Biochemist: How does a small protein grip a surface where long, charged arginines lie among prolines and exposed backbone? That is the problem at this site on a catechol 2,3-dioxygenase-like lactoylglutathione lyase family enzyme from Actinomycetota.

The target is: MDIASVPIRLARPTRDLEAARRFWVEGLGLDVLWESGADAEGGHALLMVGASGARWHLELVHDPDAHAASRPSPEDLLVLYLGVEIEPEVVERLVTCGGTRVASPNPYWQRWGVTVEDPDGYRLVLSHRSWE

The starting 93-residue minibinder is: GKYTLDYEYYLYDKDGNELDEDEIEELKEEALENGYWDLAFDKELASESLEQFVEEYEDMDKDDLKEKMEEYYQEVFDDEDYKFVLKVDLEEN

Co-folded model of the target and the binder:
Amino acid sequence: MDIASVPIRLARPTRDLEAARRFWVEGLGLDVLWESGADAEGGHALLMVGASGARWHLELVHDPDAHAASRPSPEDLLVLYLGVEIEPEVVERLVTCGGTRVASPNPYWQRWGVTVEDPDGYRLVLSHRSWE
Amino acid sequence: GKYTLDYEYYLYDKDGNELDEDEIEELKEEALENGYWDLAFDKELASESLEQFVEEYEDMDKDDLKEKMEEYYQEVFDDEDYKFVLKVDLEEN
């Protein structure tokens, strides 16, 4: 097994798939990789979003009860190391698409990133730094 | 919460002179252009960051929490071009 090369799925419950879609697709610019209605196995509508060529994607599962039971903490982060300046228009678009810009309780991300909550309270951090 | 937070912060240049409002505004413009926040530039976001920190560590002794906040924020925000100093007051509700 080569763990360094395996694809990664991050799965999260959502209260409102259309609100989540607006934030992640229209706001951040991810692609819809797969979606299905509530007639799928288990009775939960699904939305999978990601970027072409990326080894990761998000799975958003319409399950308001699961969301209520497992509300994310301010420490549960998805960090994108952009390696370039963060265009203000990107942050503005995330907010227009239902996000909320918030402070981080972690001073590192307060200084080196912009933190935006999605409609379900999950935190996206855009960092101009790179990891390498 | 368990504590009421009050705070002050200060920025100094390499020679130990406190930065004036024009110098801070230049830093704010640069930070916003690069998409990050600094305690010196946005008092509301700075207050929110510190309040969330207090909530996360509210079980700590008051003096230990104050010291942790001052040391951690000061270490992260300190820079080769300026020195950041944070002073925190916590009052038990």

Structural biologist: Polar groups that give up water need new partners, while nonpolar surfaces need a close fit. All the structures and outcomes here are computed predictions, untested by experiment. Each trial edits the best design so far, the template.

Biochemist: Binder Leu39 sits in a loop, with no lasting target contact. In what direction, if any, would L39G move binding?

Structural biologist: Sharply upward, in the prediction, and this becomes the template. Gly39 makes a backbone-to-backbone hydrogen bond with target Gln110, and binder Trp37 gains contact with target Ile86, Pro88 and Val91. Glycine probably lets the loop bend closer.

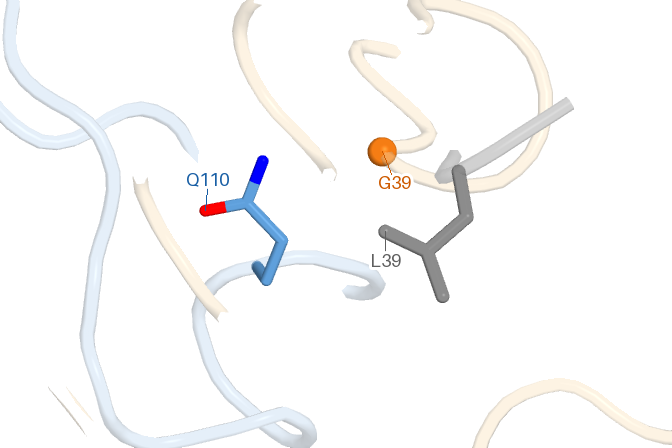
L39G is shown beside target Gln110, with the old side chain gray, the new residue orange and the target blue. Each close-up shows one of several predicted models, with close polar atoms joined by dashes; a bond that most other predictions lack is treated as absent in the text.

Biochemist: Ala46, in the binder's second helix, only grazes target Gln110. Would one anticipate weaker binding with A46F?

Structural biologist: No, better binding is predicted, and the edit is kept. Phe46 also just grazes Gln110, so target contacts don't explain the gain. The ring may support the binder's own packing.

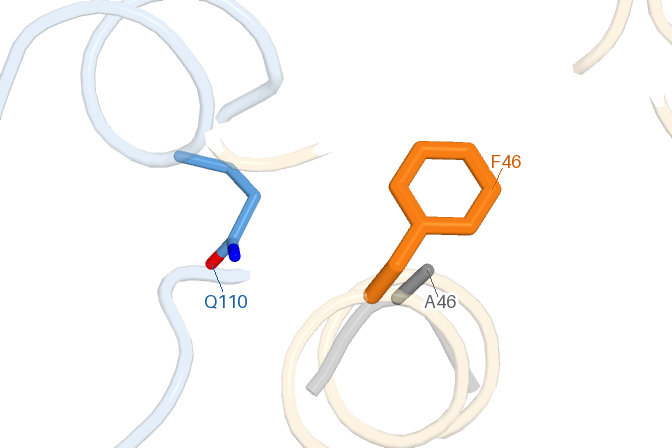
A46F is shown with target Gln110.

Biochemist: Binder Gly39 bonds to target Gln110, and binder loop residue Tyr82 to target Arg111. Gln52, in the second helix, bonds to the target's Arg123 and Ala103 backbone and rests on Pro105. Does G39T/Q52D/Y82D enhance binding?

Structural biologist: No, it reduces predicted binding, so the template stands. All those hydrogen bonds go, as does binder Asp38's salt bridge to Arg111, though Asp52 still meets Pro105. No single edit can be blamed.

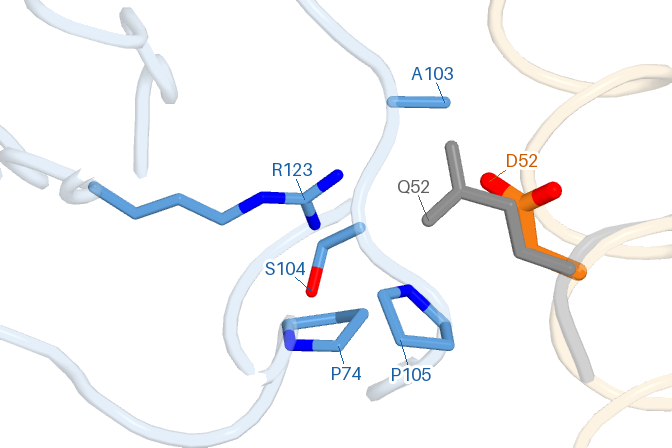
Q52D is shown with target Ala103, Pro105 and Arg123.

Biochemist: Tyr72, in the binder's third helix, lies against target Pro107. In the following loop, Asp78 bonds through its backbone to target Arg111, and Asp79 forms a salt bridge with it. How does Y72Q/D78N/D79S affect recognition?

Structural biologist: Predicted recognition improves, and all three edits join the template. Asn78 keeps the backbone bond, while Gln72 and Ser79 only brush the old partners. The contacts don't explain the gain, and no edit can be credited alone.

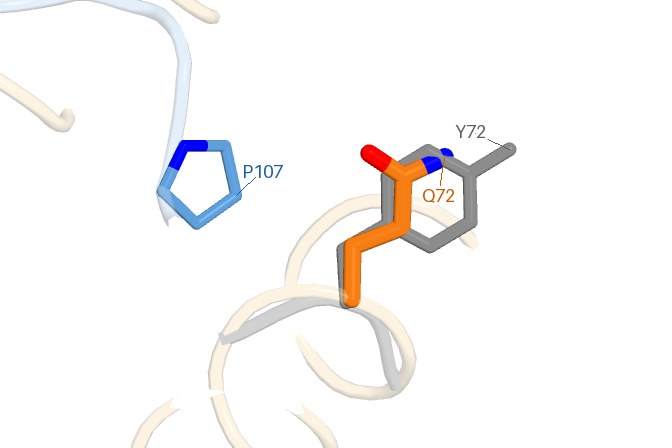
Y72Q is shown with target Pro107.

Biochemist: G39E replaces the binder glycine bonded to target Gln110. Is that an improvement or a regression?

Structural biologist: A predicted regression. Glu39 gains a salt bridge to target Arg101 but loses the backbone bond, and binder Trp37 loses its bonds to target Gln110 and Gly113. Since leucine also trails glycine, the loop's shape seems to matter more than anything these side chains add.

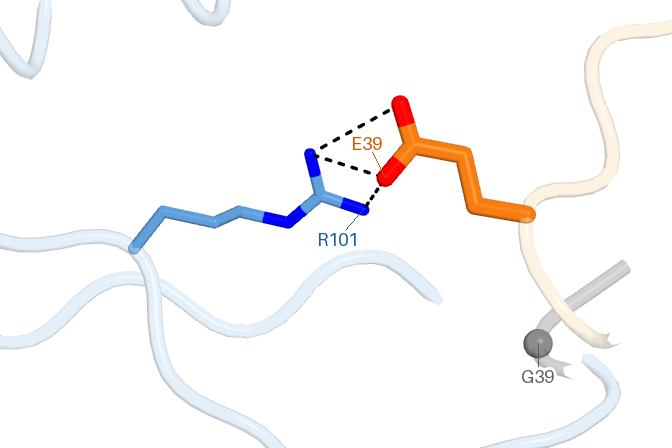
G39E is shown with target Arg101, the old binder laid onto the new pose.

Biochemist: Binder Phe46 hardly reaches target Gln110. Which way, if any, would F46V move binding?

Structural biologist: Downward, as modelled. Val46 is just as marginal a contact, but binder Leu45 leaves target Val102 and binder Tyr82 loses its bond to target Arg111, while other contacts form. A small, beta-branched residue may support this helix less well.

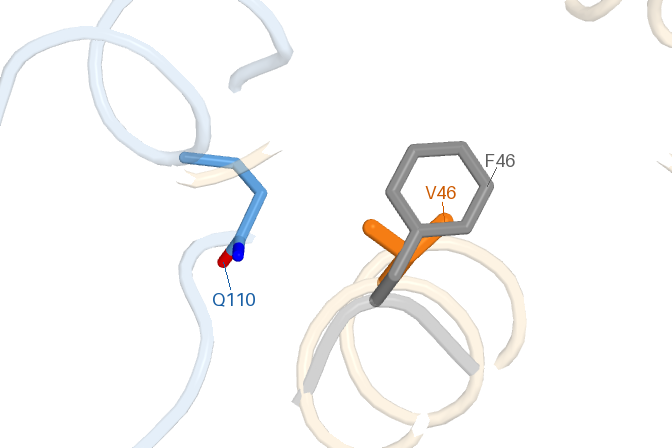
F46V is shown with target Gln110.

Biochemist: Phe77, in the binder's third helix, presses against target Gln110 and Arg111, and its backbone bonds to that arginine. Should F77S bind less well?

Structural biologist: Yes, much weaker binding is expected. Ser77 scarcely reaches Arg111, and binder Trp37 loses its bonds to target Gln110 and Gly113. The phenyl ring plausibly seats the stretch of target that the tryptophan also grips.

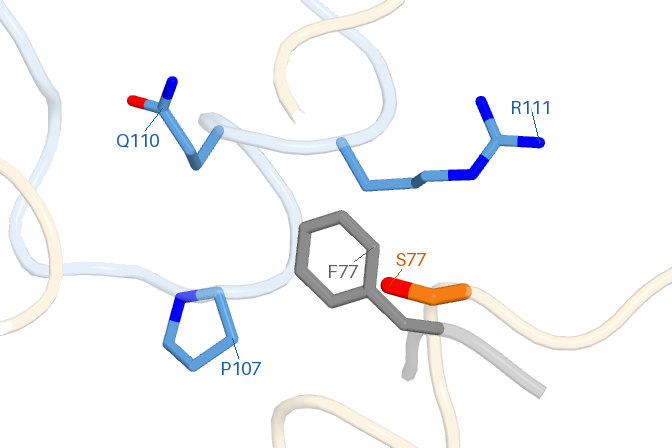
F77S is shown with target Pro107, Gln110 and Arg111.

Biochemist: Tyr73, in the same helix, rests on target Pro107. Does Y73V enhance binding?

Structural biologist: No, it greatly reduces predicted binding. Val73 still meets Pro107, but binder Gln52 loses its bonds to target Ala103 and Arg123. Aromatic rings pair well with proline, and this one may also position the neighbouring helix.

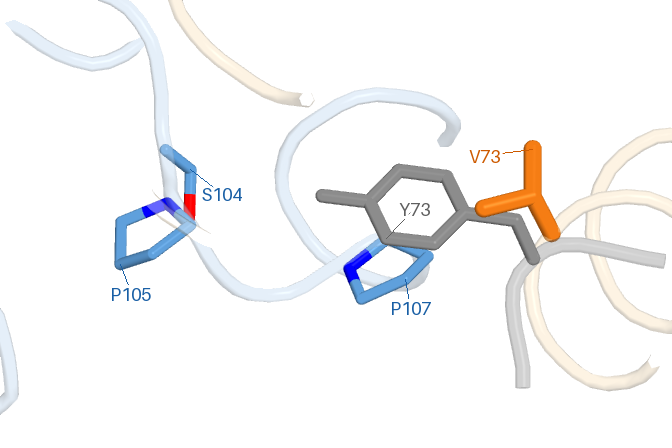
Y73V is shown with target Ser104, Pro105 and Pro107.

Biochemist: Binder loop residue Trp37 nestles among target Arg101, Arg111, Gly113 and Val114, bonding to the backbone of Gln110 and Gly113. Can you help me understand the effect of W37Y on recognition?

Structural biologist: Recognition is predicted to suffer. Tyr37 keeps only the packing against Arg101 and Val114. Its smaller ring and differently placed donor apparently cannot reproduce tryptophan's fit.

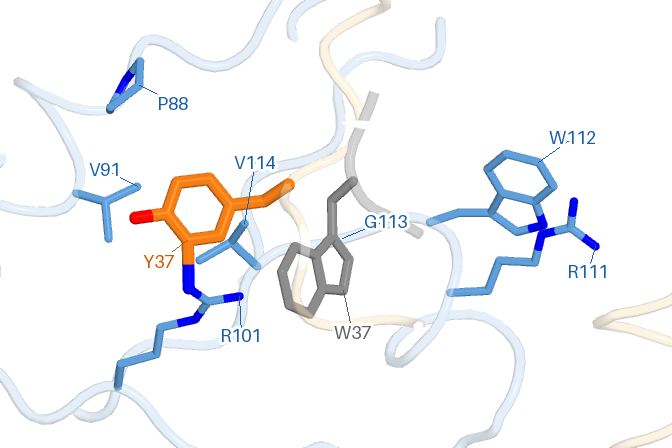
W37Y is shown with target Arg101, Arg111, Gly113 and Val114.

Biochemist: Back to binder Phe46, at the fringe of target Gln110. Is F46T an improvement or a regression?

Structural biologist: A large predicted regression. The binder cannot be placed reliably, so there are no new contacts to interpret. Threonine is beta-branched like valine and also polar, which may further unsettle the helix and its packing.

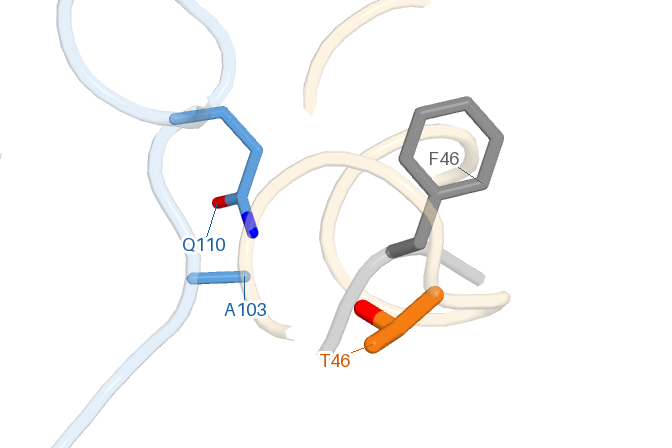
F46T is shown with target Ala103 and Gln110, the variant laid onto the earlier design's pose.

Biochemist: Binder loop residue Tyr36 touches target His128, and binder Gln52 links target Ala103, Pro105 and Arg123. Val76, in the third helix, fits against target Pro107, Tyr108 and Arg111. Where would Y36F/Q52R/V76L move binding?

Structural biologist: Far downward, by prediction, with no dependable arrangement of the complex. Larger side chains at 52 and 76 might crowd the interface, but the three effects cannot be separated.

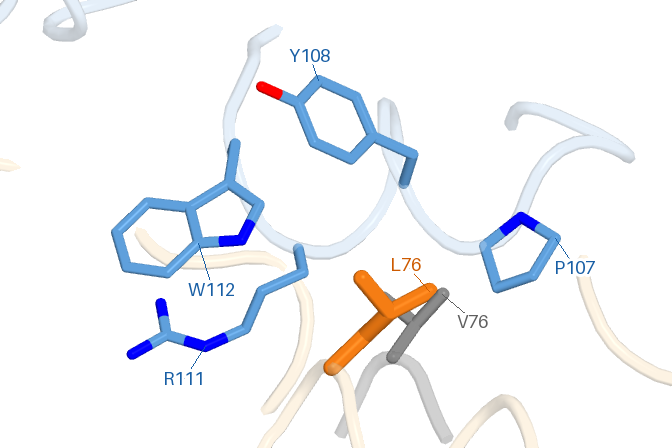
V76L is shown with target Pro107, Tyr108, Arg111 and Trp112.

Biochemist: Y36L/F77D/N78Q changes the binder tyrosine on target His128, the phenylalanine on target Gln110 and Arg111, and the asparagine whose backbone bonds to Arg111. Would you anticipate weaker binding?

Structural biologist: Yes, far weaker binding is predicted. Asp77 forms a salt bridge with Arg111, and Gln78 reaches target Trp112 and Arg129. However, Leu36 only skims His128, and binder Trp37 and Gln52 lose hydrogen bonds. Losing the ring at 77 may contribute, given the serine result.

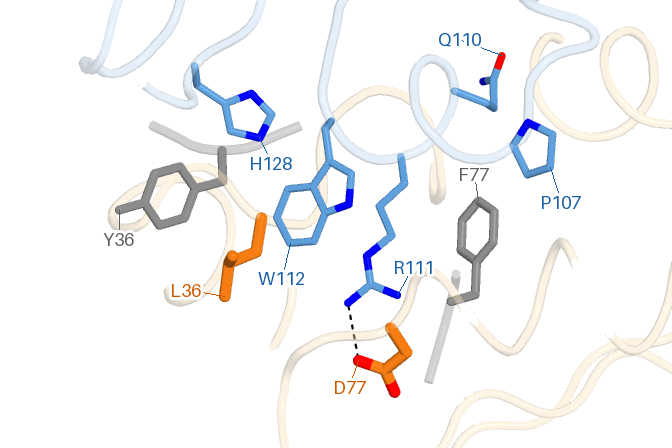
F77D and Y36L are shown with target Gln110, Arg111, Trp112 and His128.

Biochemist: F77W puts a larger binder ring where phenylalanine meets target Gln110 and Arg111. Does it enhance binding?

Structural biologist: No, computed binding falls. Trp77 keeps both partners and adds target Pro107, but the backbone bonds from binder positions 76, 77 and 78 to Arg111 disappear. The extra bulk probably disturbs their alignment.

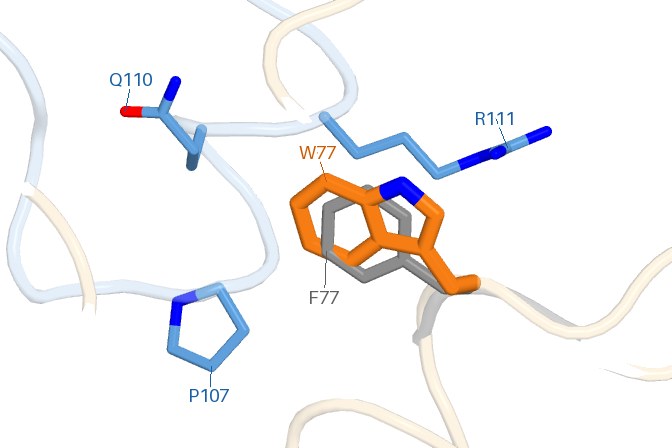
F77W is shown with target Pro107, Gln110 and Arg111.

Biochemist: Leu45, in the binder's second helix, covers target Arg101, Val102 and Ala103. Binder Ser79 brushes target Arg111, and binder Tyr82 bonds to it. What does L45M/S79Q/Y82A do to recognition?

Structural biologist: Predicted recognition looks essentially the same, and the template stays. Met45 covers the same patch, Gln79 remains peripheral, and Ala82 loses the bond. That bond seems dispensable, unless the other edits compensate.

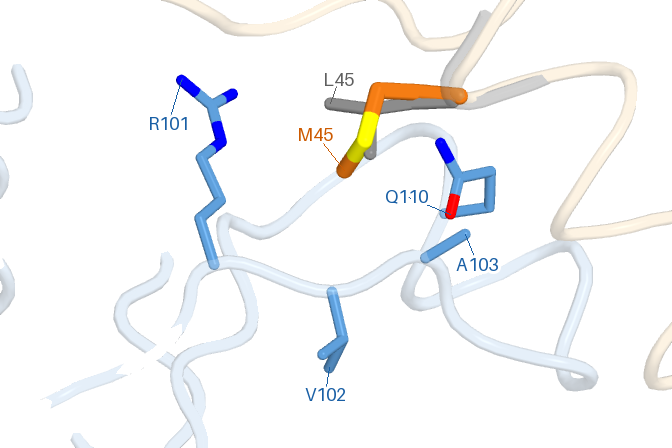
L45M is shown with target Arg101, Val102 and Ala103.

Biochemist: Binder loop residue Asp38 forms a salt bridge with target Arg111, which binder Ser79 skims. Phe53, in the second helix, lies on target Pro107. Is D38M/F53I/S79A an improvement or a regression?

Structural biologist: A large regression, as modelled. Met38 and Ala79 make only glancing contacts, Ile53 meets target Pro105 instead, and binder Trp37 loses its bonds to the target backbone. The missing charge, the missing ring or both could be responsible.

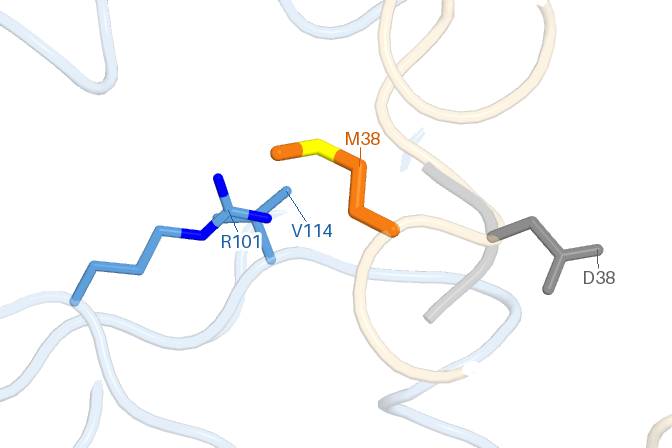
D38M is shown with target Arg101 and Val114, the old binder laid onto the new pose.

Biochemist: Binder Tyr36 meets target His128, and binder Phe46 grazes target Gln110. Glu56, in the second helix, touches target Pro105 and the like-charged Glu75. In what direction would Y36R/F46L/E56D move binding?

Structural biologist: Steeply downward, in the prediction. Arg36 and Leu46 hardly touch the target, while Asp56 loses the packing but stays near Glu75's charge. Binder Trp37 shifts toward target Ile86 and Pro88. Which edit drives this is unclear.

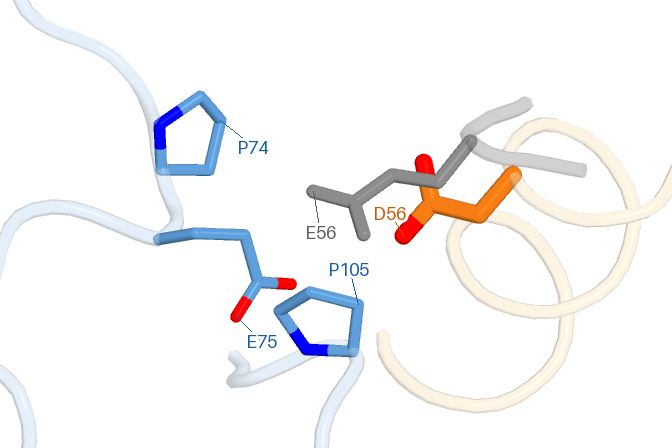
E56D is shown with target Pro74, Glu75 and Pro105.

Biochemist: F53T changes only the binder's Phe53, which lies on target Pro107. Would it bind less well than the template?

Structural biologist: Yes, much weaker binding is expected. Thr53 bonds to the backbone of target Pro105 but gives up Pro107, as isoleucine does. A polar bond seems a poor substitute for covering that proline.

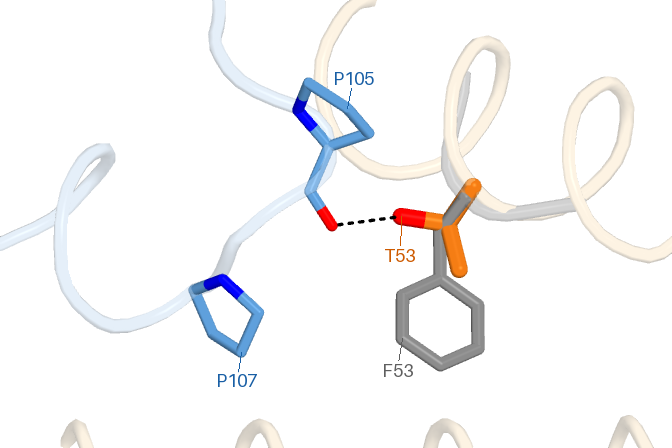
F53T is shown with target Pro105 and Pro107.

Biochemist: Which design comes out best overall?

Structural biologist: The one carrying L39G/A46F/Y72Q/D78N/D79S, predicted to bind far better than the start, with a confidently modelled interface.

Its sequence is: GKYTLDYEYYLYDKDGNELDEDEIEELKEEALENGYWDGAFDKELFSESLEQFVEEYEDMDKDDLKEKMEEQYQEVFNSEDYKFVLKVDLEEN

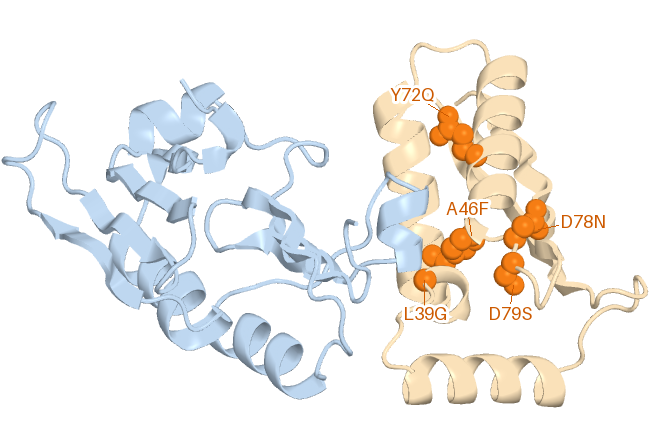
The final complex is shown with the target pale blue, the binder pale orange and side chains that differ from the start as orange spheres.

Biochemist: So what does this target want from a binder?

Structural biologist: The predictions favor a binder loop with tryptophan at 37 and glycine at 39, bonding to the target backbone around Gln110 and Gly113. They favor aromatic rings at binder positions 53 and 73 over target Pro107, and phenylalanine at 77, where serine seems too small and tryptophan too large. Target Arg111 is held by the binder's backbone at 76 to 78 and by Asp38. Keeping binder Asp38 and Gln52 looks prudent, though both change only alongside other edits. Phenylalanine is preferred at binder position 46, perhaps for internal support, while 45 appears to accept leucine or methionine.

They disfavor bulk at 39, beta-branched residues at 46, 53 and 73, and trading a fitted ring or a backbone hydrogen bond for a new salt bridge.